User: The target is a C_GCAxxG_C_C family protein from Lentisphaerota: MNKAVELFTAVPKMHNCAQAVAAGCGADENLVKELSCCGGGKAPGGRCGALHGALLFVPPEKHEVVIREFVNAAGSESCREIKTGTPPFPCSECVRCAAELVEKYR

The starting binder is an antibody Fv: VH: QVQLVQSGAEVKKPGASVKVSCKASGYTVTDDPIGWFRQAPGQGLEWIGDIFLLFDVINYNEIFKGKATMTADTSTNTAYMELSSLRSEDTAVYYCSRAKDYPRREYWGQGTLVTVSS VL: DIQMTQRPDSLSASVGDRVTMSCKSSQSLYDSRQKRNVLTWYQQKPGQPPKLLIYWASTRASGVPDRFSGSGSGTDFTFTISSLQPEDIATYYCQNSLTKPYTFGQGTKVEIK

Backbone model:
Amino acid sequence: MNKAVELFTAVPKMHNCAQAVAAGCGADENLVKELSCCGGGKAPGGRCGALHGALLFVPPEKHEVVIREFVNAAGSESCREIKTGTPPFPCSECVRCAAELVEKYR
Amino acid sequence: QVQLVQSGAEVKKPGASVKVSCKASGYTVTDDPIGWFRQAPGQGLEWIGDIFLLFDVINYNEIFKGKATMTADTSTNTAYMELSSLRSEDTAVYYCSRAKDYPRREYWGQGTLVTVSS
Amino acid sequence: DIQMTQRPDSLSASVGDRVTMSCKSSQSLYDSRQKRNVLTWYQQKPGQPPKLLIYWASTRASGVPDRFSGSGSGTDFTFTISSLQPEDIATYYCQNSLTKPYTFGQGTKVEIK
């Protein structure tokens, strides 16, 4: 089980998707708290929160490839398009994908 | 903690309409898709559609377009499904369900029997 | 539309028996993005709503006993109850959860001898 996915799926729920990715990737408590506003399509530009959290741990020169690989998996970088697609792509899978991309490109 | 409580049984005549309610508690009705399903007596299940208010997306099974209308009222945390031009073959139990982290439909209403008879 | 065909329509078995039923889809239910078969199994007891048992063909939902399992891929899926219990009397439905419309099999009714 991916650590970010464990945090995202924990009962009781303690982390939105952005927080789960960041915490699973080693973010300190203050950064995790700052991401409380970034779940449910609330990240800048309506971006998937998991992807938003992941990009914080990836060098800027790698952002394009991370976004491209995320889009290949989830279908879009937009939270709305991911969650309303055919079929919808699960939030837990977005978290898994995003965390794996951090491991690959950080 | 999550519960979906549906309105009571209805008896209708052919040509009438019925509106079934599904009141959510333990979560906000906008946050996840609410699906509607029917099951005729002794038959299997049919998917009618899903409503996802957070993104203003409504998806109908093509066979229910023009027949079913799904809505929700955020002030009462209640989803609705209205059936028009009822016929005897619309007699069924109608269910609402919440889809958390698709495709997981873990929460279901208790069902609403709609009987259409002359 | 994806047609879902279940076999058998009904079965009767003794408490403790291993029970197996099949579900076949007219098209593959494999999703290459998720790398999963998006096939769902429900249990429905008389007078009750469906209860989610298995999703993604083989993942047990929370709180579902270990005796329930699912397997298969593509178009051929199997649901198994390893040791039938009296409370397992129900109709079991498979559902295409990959593409709209989300069609169901006709059900397999399980009874105790």
């Amino acid at each position: 089980m991916n650590k970010a996915v464990e945090l995202f799926t924990a009962v009781p729920k303690m982390h939105n998707c952005a927080q789960a990715v960041a915490a699973g990737c080693g973010a300190d408590e203050n950064l995790v708290k700052e991401l409380s506003c970034c779940g449910g399509g609330k990240a800048p530009g309506g971006r998937c929160g998991a992807l938003h959290g992941a990009l914080l741990f990836v060098p800027p020169e790698k952002h394009e490839v991370v976004i491209r690989e995320f889009v290949n998996a989830a279908g879009s970088e937009s939270c709305r398009e991911i969650k309303t697609g055919t079929p919808p792509f699960p939030c837990s899978e977005c978290v898994r994908c995003a965390a794996e991309l951090v491991e690959k490109y950080r | 903690q999550v519960q979906l409580v549906q309105s009571g049984a209805e008896v209708k005549k052919p040509g009438a309409s019925v509106k079934v309610s599904c009141k959510a508690s333990g979560y906000t009705v906008t946050d996840d898709p609410i699906g509607w399903f029917r099951q005729a007596p002794g038959q299997g299940l049919e998917w009618i559609g899903d409503i996802f208010l957070l993104f203003d997306v409504i998806n109908y099974n093509e066979i229910f377009k023009g027949k079913a209308t799904m809505t929700a009222d955020t002030s009462t945390n209640t989803a609705y499904m209205e059936l028009s031009s009822l016929r005897s073959e619309d007699t069924a139990v109608y269910y609402c369900s919440r889809a958390k982290d698709y495709p997981r439909r873990e929460y279901w209403g208790q069902g609403t029997l709609v009987t259409v008879s002359s | 539309d994806i047609q879902m065909t279940q076999r058998p329509d009904s079965l009767s078995a003794s408490v403790g028996d291993r029970v197996t039923m099949s579900c076949k889809s007219s098209q593959s239910l494999y999703d290459s993005r998720q790398k999963r078969n998006v096939l769902t199994w429900y249990q429905q007891k008389p007078g009750q709503p469906p209860k989610l048992l298995i999703y993604w063909a083989s993942t047990r939902a929370s709180g579902v006993p270990d005796r329930f399992s699912g397997s298969g891929s593509g178009t051929d899926f199997t649901f198994t109850i390893s040791s039938l219990q009296p409370e397992d009397i129900a109709t079991y439905y498979c559902q295409n959860s990959l593409t709209k419309p989300y069609t169901f099999g006709q059900g397999t009714k399980v009874e105790i001898k």

Where does it sit on the target?

Reply: It covers the target's Cys79 to Thr84 helix, the proline-rich loop from Thr86 to Pro90, and the next helix, which begins at Cys91. Numbering is sequential along each chain, with no antibody scheme. All structures and outcomes here are computed, and none has been checked by experiment.

User: Does heavy F55W hurt or help binding?

Reply: It is predicted to hurt. Heavy Phe55, in CDR-H2, lies against the target's Cys79, Arg80, Lys83 and Thr84, with a backbone hydrogen bond to Arg80. The Trp design has no reliable placement, so contacts cannot explain the loss.

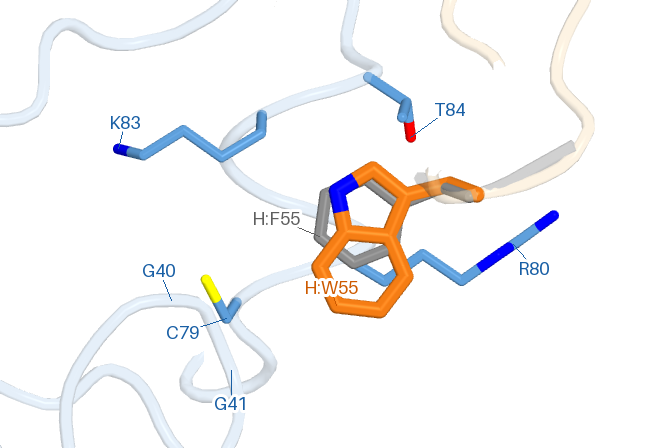
Heavy F55W near target Cys79, Arg80, Lys83 and Thr84, with the old side chain gray, the new one orange and target residues blue. The close-ups each come from a single predicted structure, whose polar contacts are dashed; some don't hold up in repeat predictions, and the text doesn't count them.

User: Would light T59S give me a better binder?

Reply: No, the prediction is an equivalent binder. Neither Thr nor Ser at this CDR-L2 position keeps in contact with the target, so the lost methyl group probably matters little.

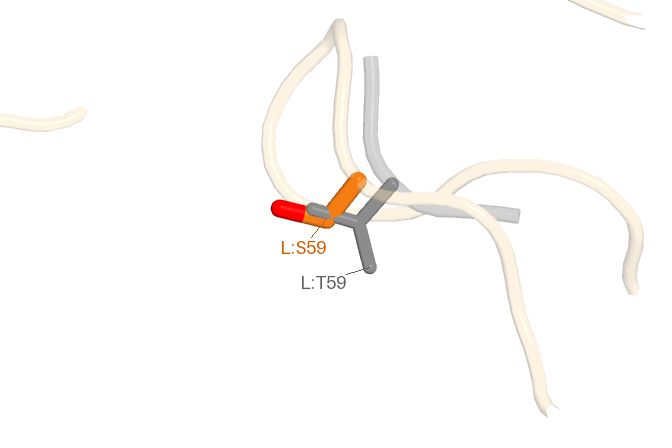
Light T59S, with no target residue near enough to draw.

User: Is the heavy F55Y + D56W + V57N + D101M design a weaker or stronger partner?

Reply: Much weaker, the modelling suggests. In the parent sequence, heavy Phe55 and Val57 cover the target's Thr84, heavy Asp56 grazes Arg80, and heavy Asp101 in CDR-H3 hydrogen-bonds to Cys91 and Ser92. The design finds no dependable pose. Met cannot replace the carboxylate's bonds, though the blame cannot be assigned to one edit.

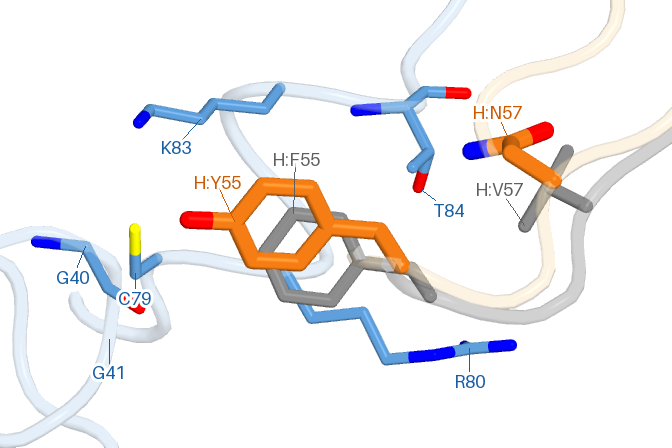
Heavy F55Y and V57N overlaid on the parent's pose, near target Cys79, Arg80, Lys83 and Thr84.

User: Is heavy D101H a favourable change?

Reply: No, it is predicted to be very unfavourable, and its pose is uncertain. Heavy Asp101 rests on the target's Pro90 and hydrogen-bonds to the backbone of Cys91 and Ser92 and to the Ser92 side chain. The start of a helix exposes backbone NH groups that suit a small, negative acceptor, a role His probably cannot fill.

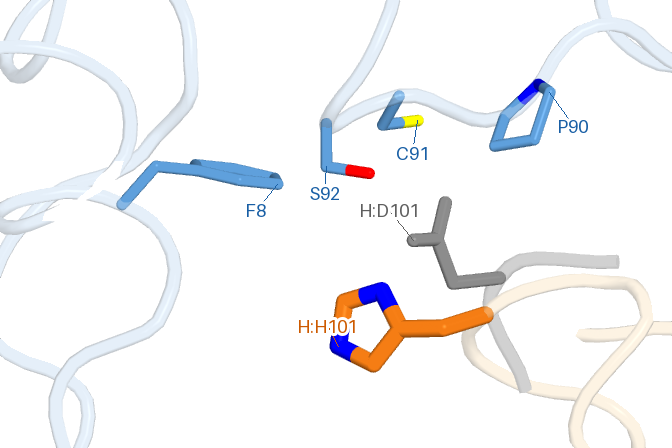
Heavy D101H near target Phe8, Pro90, Cys91 and Ser92.

User: How does heavy L54R compare with the parent sequence?

Reply: It probably matches it in predicted binding. Heavy Leu54 only brushes the target's Gly40, while Arg packs there and hydrogen-bonds to the backbone. It also brings positive charge near the target's Lys42, which may cancel the gain.

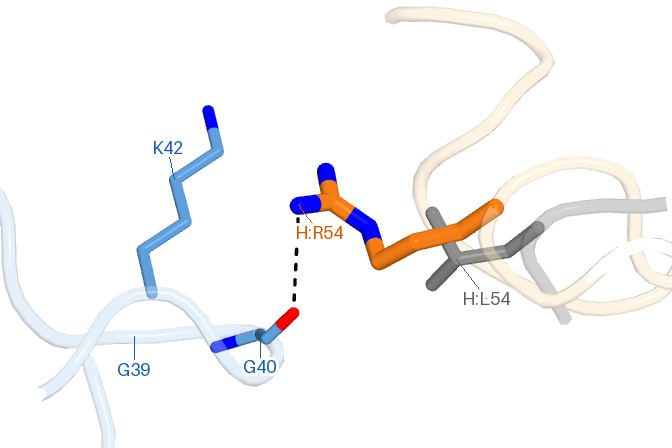
Heavy L54R near target Gly39, Gly40 and Lys42.

User: Does the heavy Y102R design bind more tightly?

Reply: No, computed binding is far weaker, with no convincing pose. Heavy Tyr102, in CDR-H3, lies on the target's Pro87 and Pro88. Proline rings stack well against aromatic faces, and a flexible, charged Arg is likely a poor substitute.

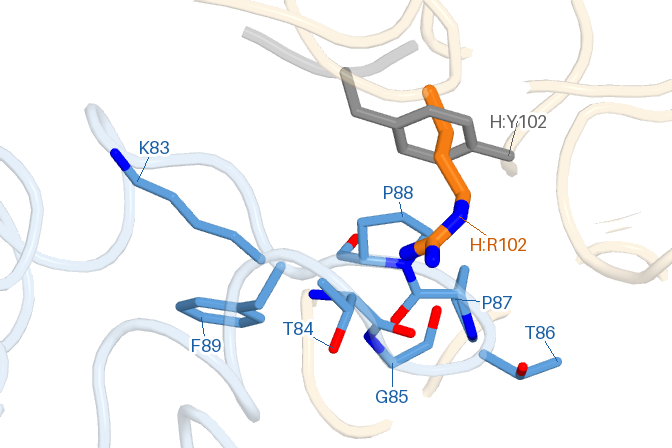
Heavy Y102R overlaid on the parent's pose, near target Pro87, Pro88 and Phe89.

User: Does light Y102P hurt or help?

Reply: It helps in the prediction, and this design becomes the parent sequence. Light Tyr102, in CDR-L3, has only a glancing contact with the target's Pro88, and Pro makes no lasting one. The contacts do not explain the gain, though Pro might steady the loop.

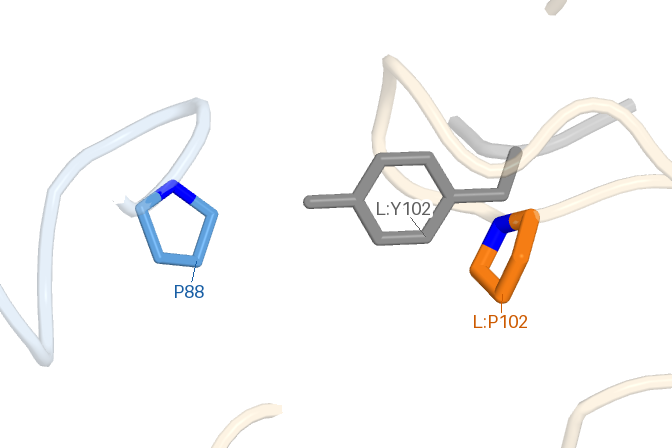
Light Y102P near target Pro88.

User: Would heavy F52D + F55L + D101S + P103R give me a better binder?

Reply: No, a far worse one is expected, and it cannot be placed reliably. The edits remove the heavy Phe52 and Phe55 rings from the target's Lys83 and Thr84, and the heavy Asp101 carboxylate from Cys91 and Ser92. Heavy Pro103 only skims the target's Pro90. Losing aromatic packing and the polar anchor together is a plausible cause, but their shares are unknown.

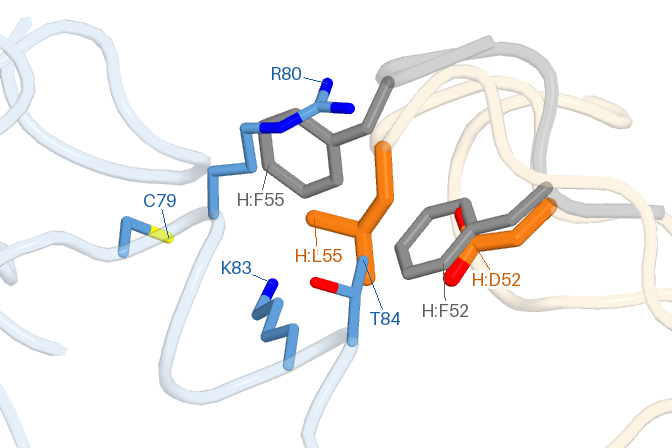
Heavy F55L and F52D overlaid on the parent's pose, near target Cys79, Arg80, Lys83 and Thr84.

User: Is heavy L54T + heavy D101S + light R36E + light L98Y a weaker or stronger partner?

Reply: Far weaker, by prediction, with no trustworthy pose. Light Arg36, in CDR-L1, forms a salt bridge with the target's Glu93, although it also sits near Arg96; Glu would reverse both charge pairings. Heavy Asp101 again loses its carboxylate. The other edits alter heavy Leu54, at the edge of the target's Gly40, and light Leu98, on its Pro87. No single cause is isolated.

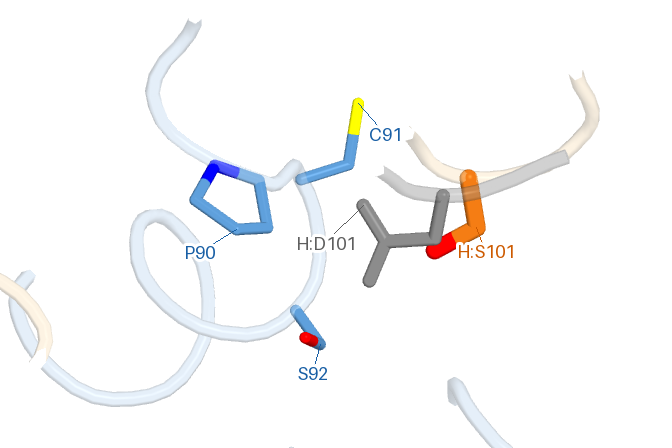
Heavy D101S near target Pro90, Cys91 and Ser92.

User: Is heavy L53P + F55W + K100E + R104I a favourable change?

Reply: Yes, it is computed to be favourable, and it becomes the parent sequence. Heavy Trp55 covers the same target residues as Phe did, without the backbone hydrogen bond to Arg80. Heavy Glu100 packs against the target's Lys13, which Lys hardly reached, and the opposite charge may suit it. Heavy positions 53 and 104 have no stable target contact before or after.

Nearby, heavy Leu54 settles on the target's Gly41 and Lys42, heavy Asp101 shifts its packing from Cys91 to Ser92, and heavy Tyr102 leaves Pro87 and Pro90. No edit can take the credit alone. Since F55W by itself fares worse in the starting sequence, its effect seems to depend on its surroundings.

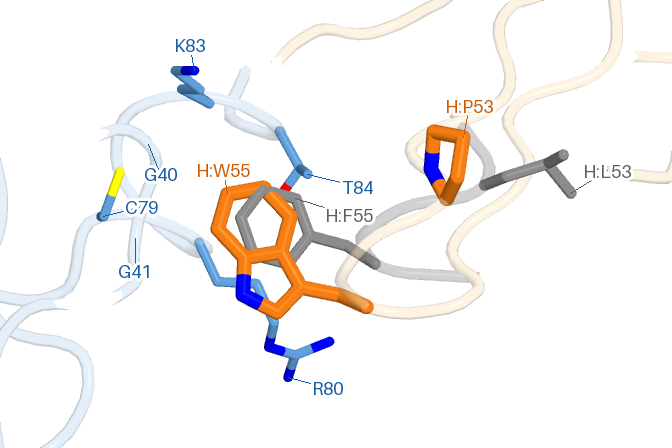
Heavy F55W and L53P near target Gly40, Gly41, Cys79, Arg80, Lys83 and Thr84.

User: How does heavy F52G + W55R + Y102K + P103L compare with the parent sequence?

Reply: It probably falls far short in predicted binding, and no firm pose emerges. Heavy Phe52 and Trp55 cover the target's Lys83 and Thr84, while heavy Tyr102 and Pro103 lie on its Pro88. The edits strip rings from both patches and add positive charge near the target's Arg80 and Lys83, any of which could contribute.

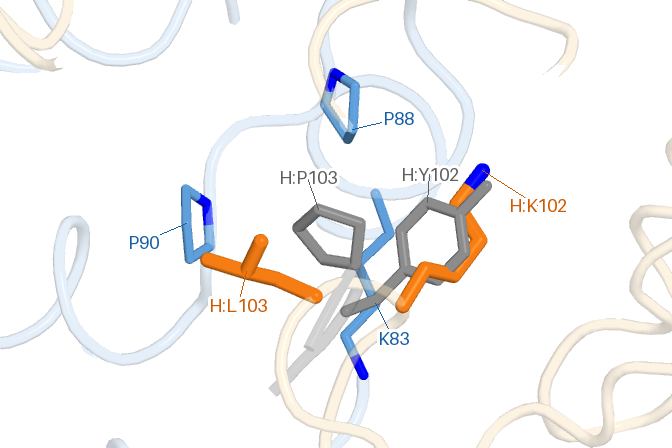
Heavy Y102K and P103L overlaid on the parent's pose, near target Lys83, Pro88 and Pro90.

User: Does the heavy Y102W design bind more tightly?

Reply: Yes, it is modelled to bind more tightly, and it is the new parent sequence. Where heavy Tyr102 packs only on the target's Pro88, Trp spans Pro87, Pro88, Phe89 and Pro90. The broader aromatic face likely fits this proline-rich loop better.

In CDR-H1, heavy Thr30 gains a hydrogen bond to the target's Lys42 and heavy Asp32 a salt bridge to Lys83. Heavy Asp101 moves its packing from the target's Ser92 back to Cys91, while heavy Pro103 comes off Pro88 and light Gln34 off Phe89.

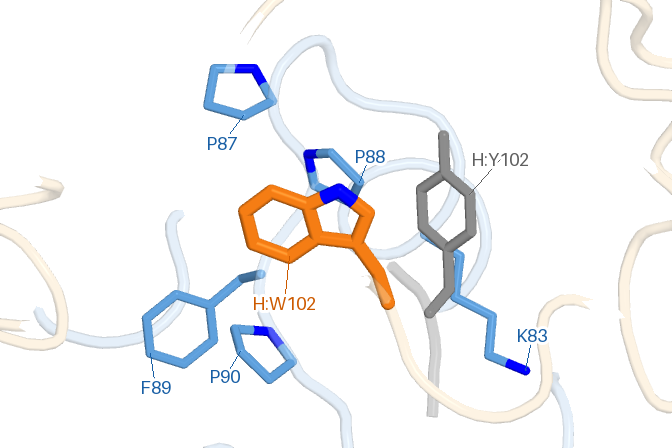
Heavy Y102W near target Lys83, Pro87, Pro88, Phe89 and Pro90.

User: Does light V38F hurt or help?

Reply: It is predicted to hurt badly. Neither residue at this CDR-L1 position holds a contact with the target. Light Arg33 loses a hydrogen bond to the target's Pro88 backbone, and light Gln34 regains Phe89. The bulky ring may disturb the loop, but these small shifts hardly explain so large a loss.

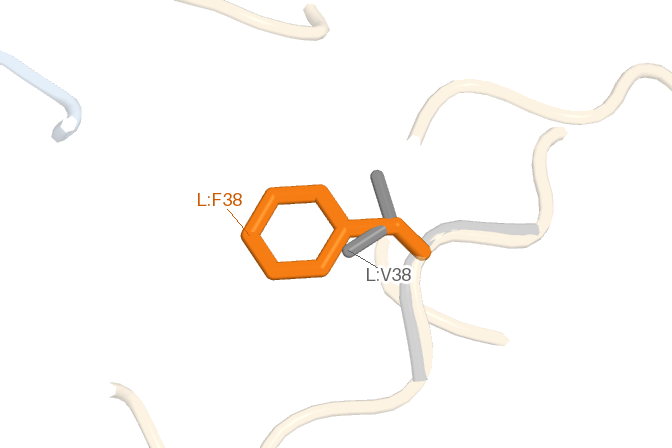
Light V38F, with no target residue near enough to draw.

User: Would light L39V give me a better binder?

Reply: No, an equivalent one is expected. Neither Leu nor Val engages the target from this CDR-L1 position, and the smaller hydrophobic side chain seems to be tolerated.

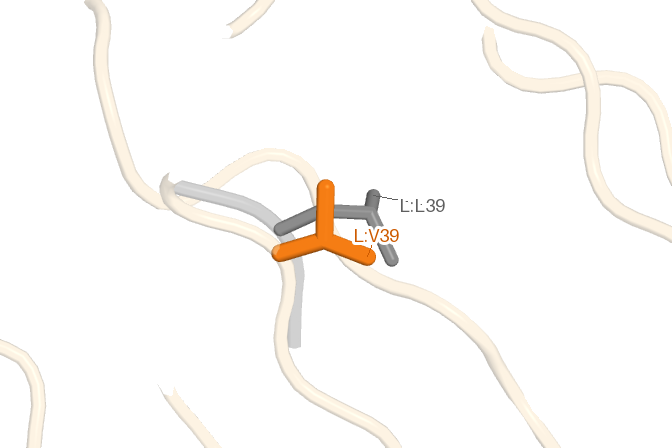
Light L39V, with no target residue near enough to draw.

User: Is light L98Y a weaker or stronger partner?

Reply: Apparently neither, in the prediction. Leu and Tyr at this CDR-L3 position both rest on the target's Pro87, so either seems to offer enough nonpolar surface. The parent sequence keeps Leu.

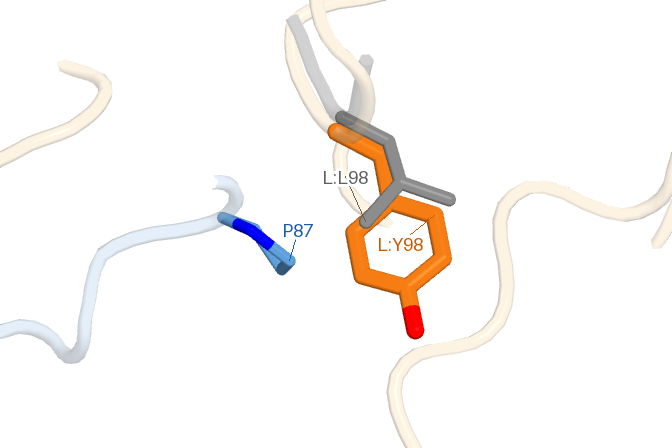
Light L98Y beside target Pro87.

User: Is light L98E a favourable change?

Reply: No, it is computed to be unfavourable. Light Leu98 packs against the target's Pro87, whereas Glu scarcely reaches it. A carboxylate is probably a poor match for the nonpolar ring that both Leu and Tyr cover.

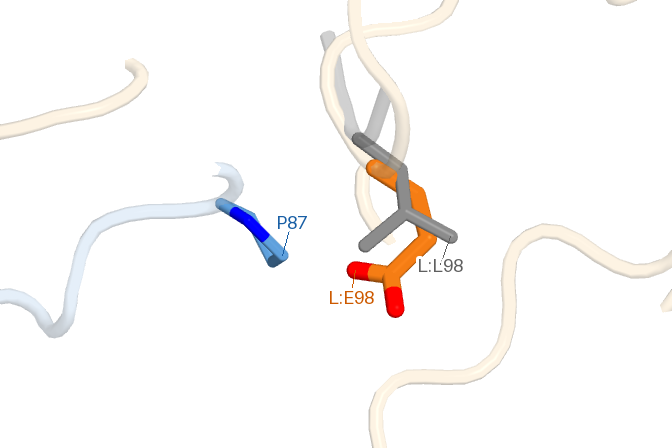
Light L98E beside target Pro87.

User: How does heavy D32E compare with the parent sequence?

Reply: Its predicted binding is probably about the same, and Asp stays. Both acids form the salt bridge from CDR-H1 to the target's Lys83, whose flexible side chain can presumably accommodate either length.

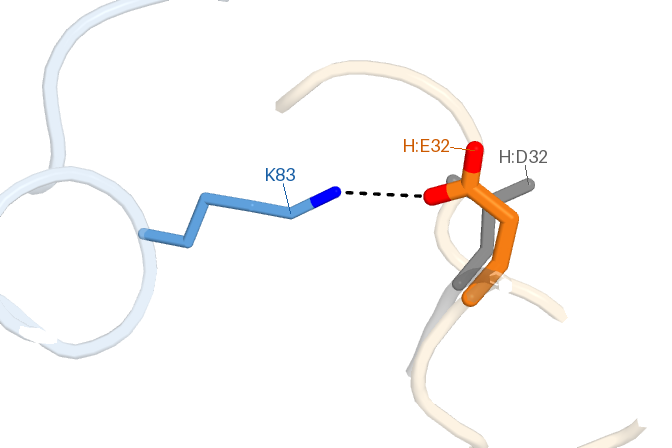
Heavy D32E beside target Lys83.

User: Does the heavy D101Y design bind more tightly?

Reply: No, modelled binding is much weaker. Heavy Tyr101 lies on the target's Phe8 and Thr9, giving up Asp's packing on Pro90 and Cys91 and its hydrogen bonds to Cys91 and Ser92. Heavy Trp102 shifts from the target's Pro87 and Pro90 towards Lys83, and heavy Thr30 loses its bond to Lys42. Heavy Glu100 picks up the target's Lys13, but the new contacts do not appear to make up for the lost anchor.

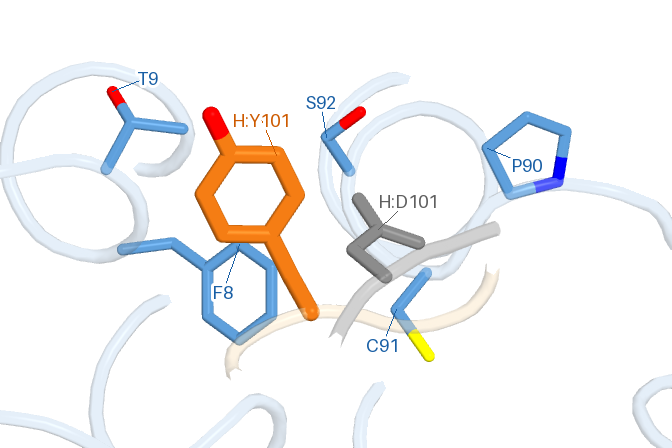
Heavy D101Y near target Phe8, Thr9, Pro90, Cys91 and Ser92.

User: Which design is best overall?

Reply: The one carrying heavy L53P + F55W + K100E + Y102W + R104I and light Y102P. It is predicted to bind far better than the start, with a confidently modelled interface.

Its sequence is: VH: QVQLVQSGAEVKKPGASVKVSCKASGYTVTDDPIGWFRQAPGQGLEWIGDIFPLWDVINYNEIFKGKATMTADTSTNTAYMELSSLRSEDTAVYYCSRAEDWPIREYWGQGTLVTVSS VL: DIQMTQRPDSLSASVGDRVTMSCKSSQSLYDSRQKRNVLTWYQQKPGQPPKLLIYWASTRASGVPDRFSGSGSGTDFTFTISSLQPEDIATYYCQNSLTKPPTFGQGTKVEIK

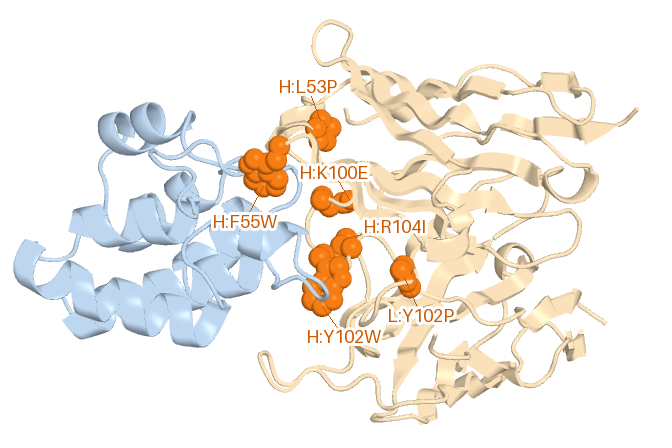
The whole final complex, with the target pale blue, the binder pale orange and side chains that differ from the start as orange spheres.

User: What does this target want from a binder?

Reply: The predictions favor Asp at heavy 101, accepting hydrogen bonds where the target's Cys91 and Ser92 begin a helix. Every design that replaces it fares far worse, including His and Tyr as lone edits. They also favor a broad aromatic at heavy 102, preferably Trp, across the target's Pro87 to Pro90, and a nonpolar surface such as Leu or Tyr at light 98 against Pro87.

The best design keeps aromatics at heavy 52 and 55 over the target's Lys83 and Thr84, although position 52 is never edited alone and Trp55 succeeds only alongside other edits. Either Asp or Glu at heavy 32 pairs with the target's Lys83, while heavy Asp31 pairs with Lys42 and light Arg36 with Glu93. Pro is favored over Tyr at light 102, without a contact to explain it.

The changes to avoid, according to the predictions, are losing the heavy 101 carboxylate, putting a charge against the target's prolines from heavy 102 or light 98, and placing a bulky Phe at light 38.